# Designing a helical minibinder for a DUF5666 domain

How does a helix grip a surface where acidic side chains, lysines and exposed aromatic rings lie side by side? Charged groups need partners to compensate for the water they lose, while rings need something to rest against. That is the problem our target, a DUF5666 domain-containing protein from Bacteroidota, poses for a 90-residue minibinder. Every structure and binding effect here is computed, not measured.

Our target: MTRYFTAALILLLMSCSGNSTETKDKDKYQKSQESMEEVEQKNPQRFLSAKIDTKKNLLGQTVVKGTITSTAKIVSFKDVSITLRFFSKTGALLEEDQDTVFETVSPGSSVKFKTKYFAPKDSDSVSVTVTGAKL

Our starting binder: DRRLRLRRRIELEIRMRERRMMRRMIIMKMRFERFIARLRRMAGRTRNGRMGMRLMMMIEMYSRMFRKKMRDMEQRNREFEYEQRRIIER

Modelled complex:
């Protein structure tokens, strides 16, 4: 009567051991991926960059055409926050202001954007940096 | 098809909104330039150096406010277009 109890107990231990090992490997992989996801969520500006080109239109607006590129592996970013800096011909900073690019940037992807500004008087050039994004 | 009619309606609304915004911006720019020109003439007429400096600071302040207002209009329009495009892509 007690012999099949022993066999059943051994099978249960083998099942638990196998599942425990598989669970540990999955948990370690998931924890690593969650840690990267957290870094991406908390520091979007580290994974986003912008390249721009500019011209003037007939209204005298500075037209900024650009591409935002994400190097993130997991997180998509949206509503990308940028800072614009307008410089004089001599390189003096004339104005700094914030804007939002309403696009979603998938991991490893790029998006184009175009926006128009009335630049401050005597502005010669403009630069753009990414300062943040939403999830 | 329902999706095609929705897409055409959304694209039309985006274009019409852009045209309305552009017309408004042109009018606002013209009015602002007239206002700034008046302030510059006042600054040139004053003999008081402190008052002249204050007028030039006001000119800079209003110019910055104008540029921000224009940027906010462009931003709201871009946000609208993005939200509408999400509907089309569904």

Each trial modifies the best design so far, and mutations carry forward only when they improve the prediction.

## 1. p.Arg67Gln/p.Gln75Tyr

Binder Arg67 forms a salt bridge with target Glu95 and lies against Phe118, Ala119 and Pro120, while binder Gln75 touches target Phe102. The pair of mutations is a large predicted regression. No reliable bound arrangement emerges. Losing the arginine's contacts may be responsible, but we cannot separate the two changes.

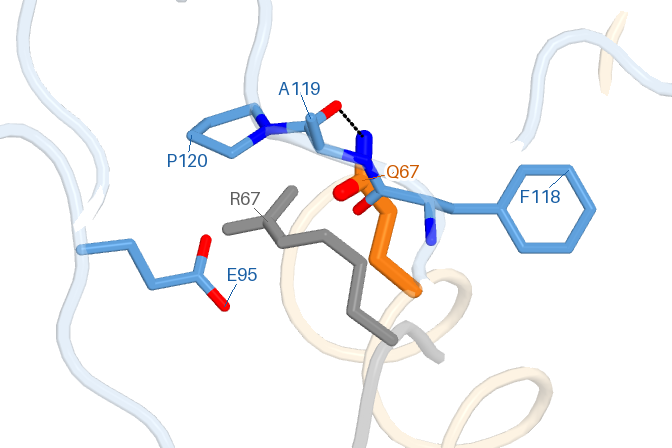
Here is p.Arg67Gln, old side chain gray and new orange, with target Glu95, Phe118, Ala119 and Pro120 in blue. Dashes in these pictures mark polar contacts in a single prediction; the text follows the consensus of the predictions, so the two can differ.

## 2. p.Arg71His

Binder Arg71 pairs with target Asp97 and rests on Tyr117. If we introduce histidine, we see far looser predicted binding. The binder's placement becomes uncertain, perhaps because histidine is too short, and too seldom charged, to keep the salt bridge.

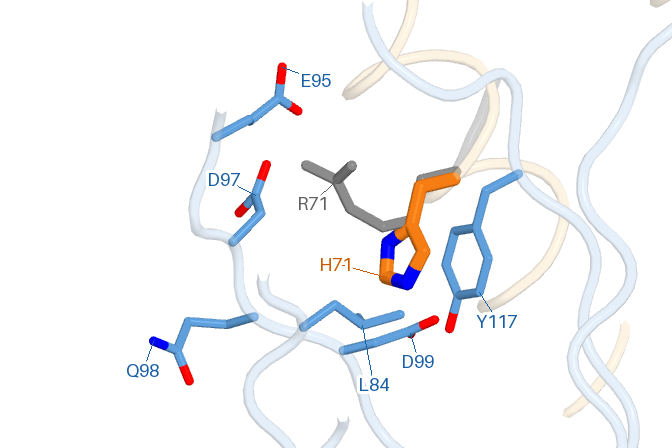
We overlay p.Arg71His on the earlier pose, near target Glu95, Asp97, Asp99 and Tyr117.

## 3. p.Arg64Asn

Binder Arg64 also makes a salt bridge to target Glu95. Modeled here as asparagine, it appears to impair binding. The new residue has no lasting contact, and binder Arg67 slips off target Phe118 and Pro120, so a long cation here may help seat its neighbor.

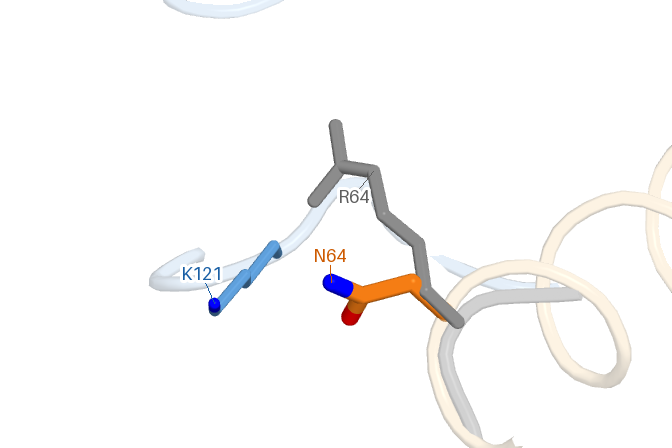
We see p.Arg64Asn with target Lys121, the old binder overlaid on the new pose.

## 4. p.Arg71Leu/p.Gln75Phe

We return to binder Arg71, on target Asp97 and Tyr117, and binder Gln75, on target Phe102. Predicted binding after these mutations is far worse than that of the best design so far. The binder cannot be placed with confidence. Leucine's inability to pair with aspartate is a plausible cause, though the phenylalanine may contribute.

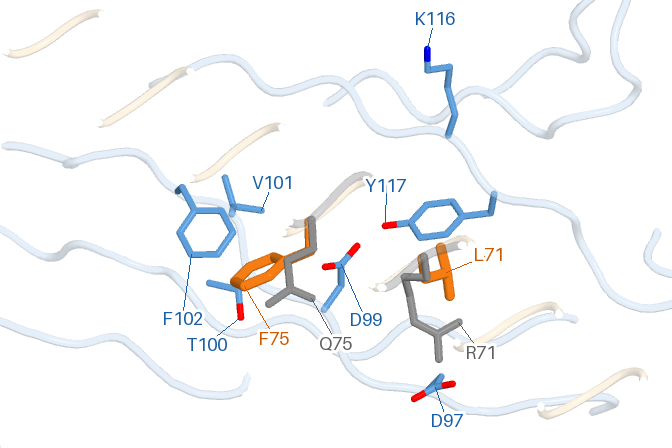
We overlay p.Arg71Leu/p.Gln75Phe on the earlier pose, beside target Asp97, Asp99, Phe102 and Tyr117.

## 5. p.Met25Asn/p.Lys29Met

On the binder's first helix, Met25 grazes target Gln61 and Phe118, and binder Lys29 leans on that same ring. The prediction is a step backward. Binder Met29 keeps the ring contact, but Asn25 finds no regular partner. Salt bridges from the second helix to target Glu95 and Lys116 also disappear, suggesting a shift across the interface.

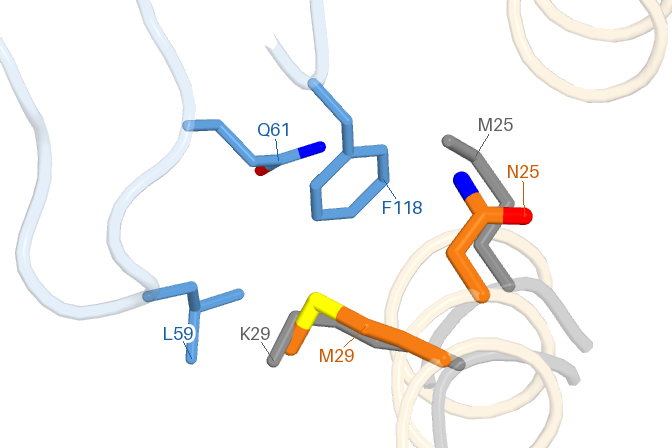
Here p.Met25Asn/p.Lys29Met appears with target Leu59, Gln61 and Phe118.

## 6. p.Arg67His

Now we change only binder Arg67, which spans target Glu95 and the loop from Phe118 to Pro120. If we put histidine there, computed binding is much looser. There is no dependable pose to inspect, but the site probably needs arginine's combination of charge and reach.

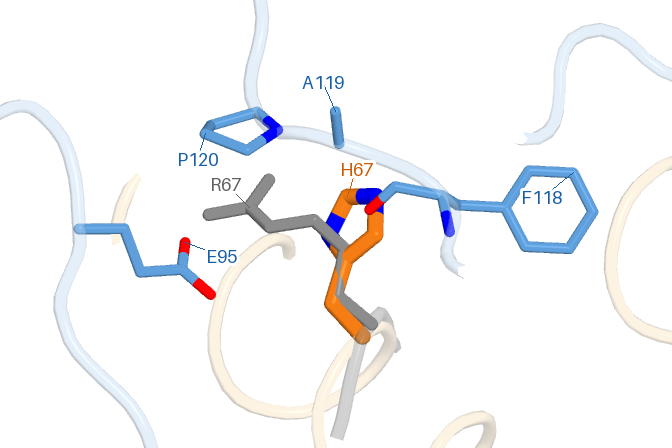
We overlay p.Arg67His on the earlier pose, against target Glu95, Phe118, Ala119 and Pro120.

## 7. p.Arg40Asn/p.Tyr82Gln

Binder Arg40 sits near a like charge, target Lys121. Binder Tyr82 lies against target Phe102 and Glu103 and hydrogen-bonds to Thr104. Modeled together, the mutations appear to impair binding severely. The bound arrangement is unresolved. Losing the tyrosine may outweigh any relief of repulsion, although neither mutation is tested alone.

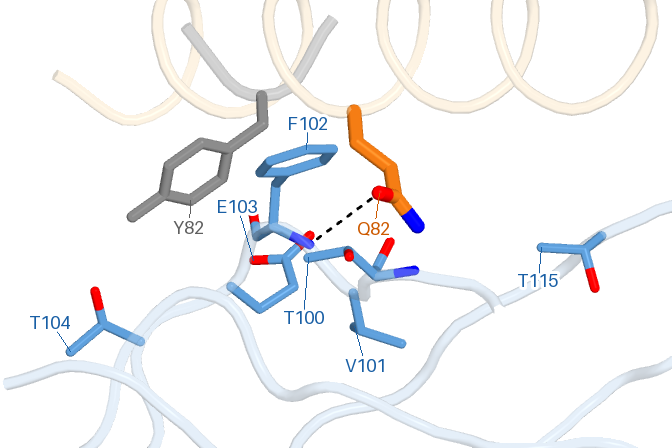
Here is p.Tyr82Gln near target Phe102, Glu103 and Thr104.

## 8. p.Glu74Asn/p.Glu79Arg

Binder Glu74 forms a salt bridge with target Lys116, and binder Glu79 touches target Phe102. Predicted binding after these mutations is better than that of the best design so far, so both carry forward.

Binder Asn74 only brushes target Gln61 and Lys116, binder Arg79 keeps the ring contact, and binder Gln75 gains a hydrogen bond to target Asp99. A more positive helix may suit this acidic strand, and arginine generally suits an aromatic face better than glutamate does. The credit belongs to the pair.

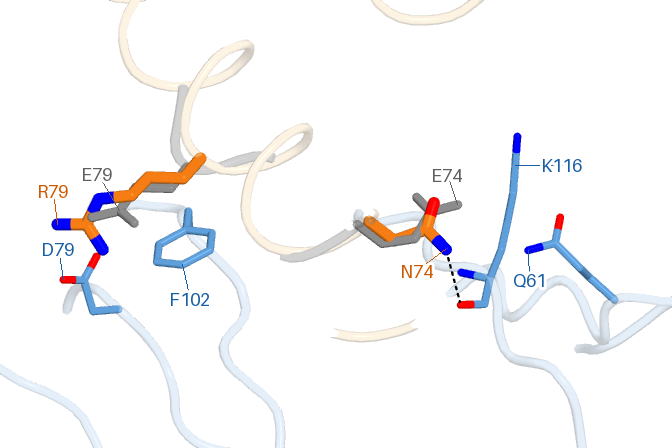
We see p.Glu74Asn/p.Glu79Arg with the target's Gln61, Asp79, Phe102 and Lys116.

## 9. p.Arg79Phe

The binder's new Arg79 rests on target Phe102. Replacing it with phenylalanine is a predicted regression. The rings do meet, but binder Tyr82 loses target Glu103 and Thr104, and binder Arg78 loses target Thr115. Accommodating the new ring may pull those neighbors out of position.

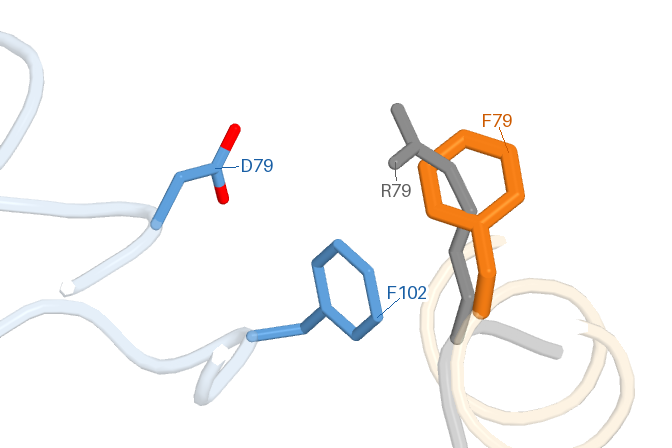
Here p.Arg79Phe appears beside the target's Asp79 and Phe102.

## 10. p.Arg78Ser

Binder Arg78 pairs with target Asp99, hydrogen-bonds to the Thr100 backbone and touches Thr115. If we introduce serine, we see looser predicted binding. Serine merely skims target Phe102, and binder Arg64 loses its bridge to target Glu95. The small, neutral side chain presumably cannot reach arginine's partners.

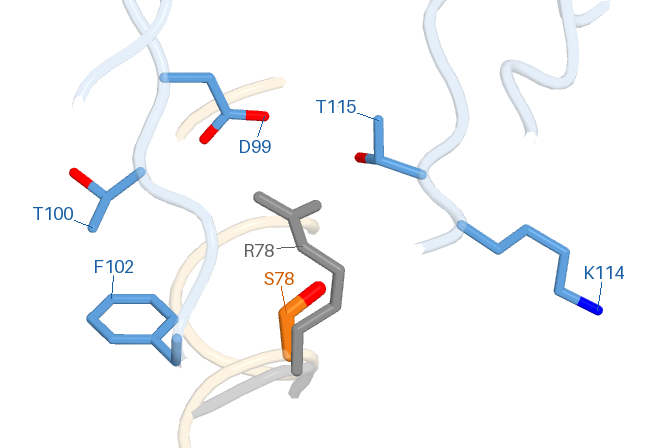
We see p.Arg78Ser with target Asp99, Thr100, Phe102 and Thr115.

## 11. p.Arg71Lys

Binder Arg71 now pairs with target Asp97, lies against Asp99 and Tyr117, and hydrogen-bonds to the Gln98 backbone. What we model is lysine, and it appears to enhance binding greatly, so we keep it.

Lysine preserves these interactions except the contact with target Asp99. Its smaller charged tip may fit more comfortably, but the contacts do not explain so large a gain.

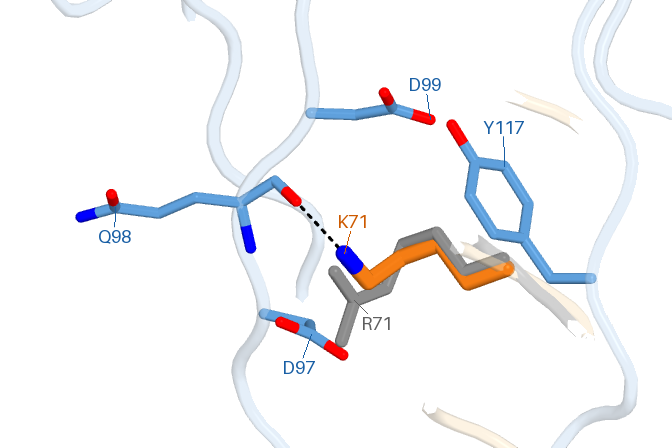
Here is p.Arg71Lys among target Asp97, Gln98, Asp99 and Tyr117.

## 12. p.Lys68Glu/p.Gln84Glu

Neither Lys68 nor Gln84 of the binder consistently touches the target. With both as glutamate, predicted binding is on par with the best design so far, which we retain. Binder Glu84 remains free, while Glu68 approaches target Asp97 without evident cost, perhaps because water screens the like charges.

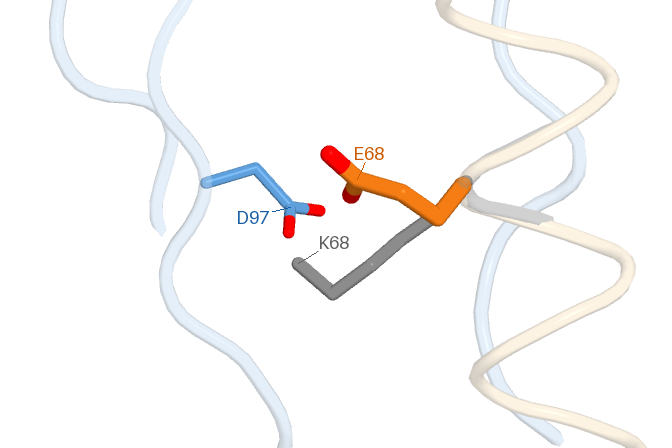
We see p.Lys68Glu near target Asp97.

## 13. p.Met28Arg

Binder Met28 has no persistent target partner. Arginine brings essentially no predicted change. It finds no partner either, so this position probably lies outside the interface.

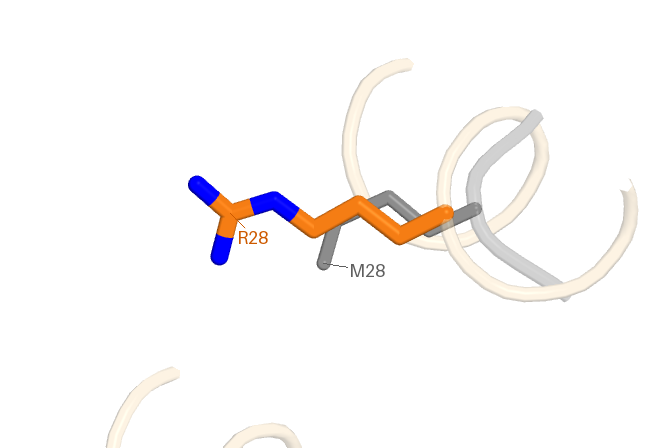
Here is p.Met28Arg, with no target residue close enough to draw.

## 14. p.Met22Thr

Binder Met22 nestles against target Leu59. If we introduce threonine, computed binding holds about steady. The contact disappears, suggesting that it contributes little, perhaps because binder Ile26 also covers that leucine.

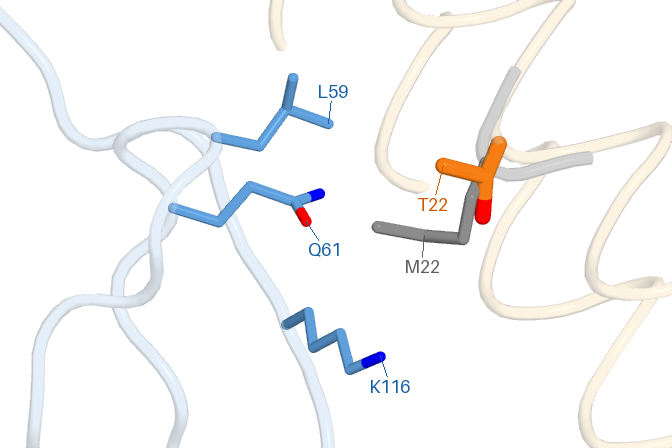
We see p.Met22Thr with target Leu59, Gln61 and Lys116.

## 15. p.Arg64Lys

In the best design so far, binder Arg64 only grazes target Glu95. Modeling lysine appears to leave binding largely unaffected. It makes the same glancing contact, so either long cation seems adequate.

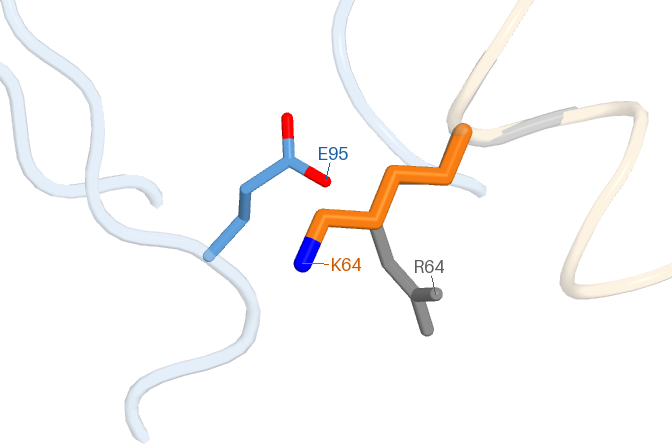
Here p.Arg64Lys appears beside target Glu95.

## 16. p.Asn74Ser/p.Arg78Ala

Binder Asn74 brushes target Gln61 and Lys116, while binder Arg78 engages target Asp99, Thr100, Phe102 and Thr115. Predicted binding after these mutations is far worse than that of the best design so far. Serine still skims target Lys116, but alanine keeps only target Phe102. The lost salt bridge and backbone hydrogen bond are likely causes, though serine may add to the cost.

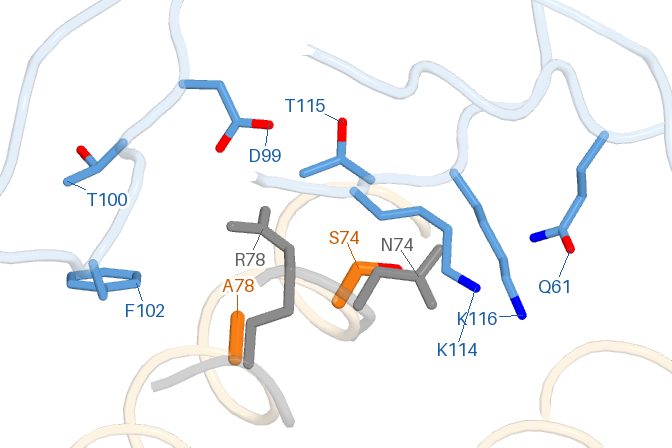
We see p.Asn74Ser/p.Arg78Ala with target Gln61, Asp99, Thr100, Phe102 and Lys116.

## 17. p.Arg78Gln/p.Arg79Lys

Both binder arginines touch target Phe102, with Arg78 also holding target Asp99, Thr100 and Thr115. This pair of mutations is a predicted regression. Lysine keeps the ring contact, but glutamine only just reaches target Phe102 and Lys114. Binder Asn74 gains a hydrogen bond to target Thr115, apparently too little to replace the salt bridge.

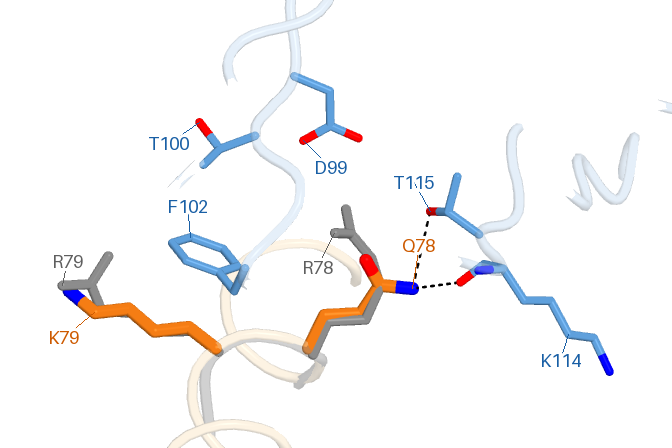
Here is p.Arg78Gln/p.Arg79Lys with target Asp99, Thr100, Phe102, Lys114 and Thr115.

## What this target wants

The best design overall carries p.Arg71Lys/p.Glu74Asn/p.Glu79Arg. Its interface is confidently modeled, and its predicted binding is far better than the starting binder's.

Its sequence: DRRLRLRRRIELEIRMRERRMMRRMIIMKMRFERFIARLRRMAGRTRNGRMGMRLMMMIEMYSRMFRKKMKDMNQRNRRFEYEQRRIIER

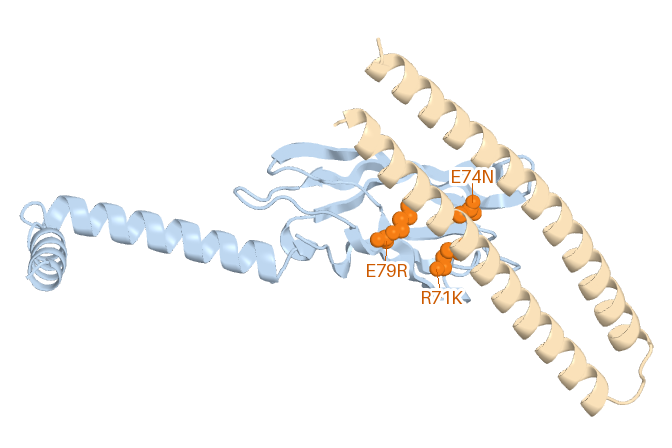
The final complex shows the target in pale blue, the binder in pale orange and the mutated side chains as orange spheres.

The predictions favor a row of long, positive side chains on the binder's second helix, facing the target's acidic strand: binder Arg67 for target Glu95, binder Lys71 for target Asp97, and binder Arg78 for target Asp99. Each also touches an aromatic ring of the target, respectively Phe118, Tyr117 and Phe102. The choice of cation matters too, since lysine is strongly preferred to arginine at binder position 71.

Around that row, the predictions favor binder Asn74 and Arg79 together. They are also consistent with keeping Gln75 and Tyr82, and Met25 and Lys29 on the first helix, though these are changed only in paired mutations. Binder positions 22, 28, 68 and 84 tolerate the substitutions tried, and position 64 accepts arginine or lysine.

What the predictions discourage is asparagine at binder position 64, phenylalanine at 79 and, above all, short or uncharged side chains at 67, 71 and 78.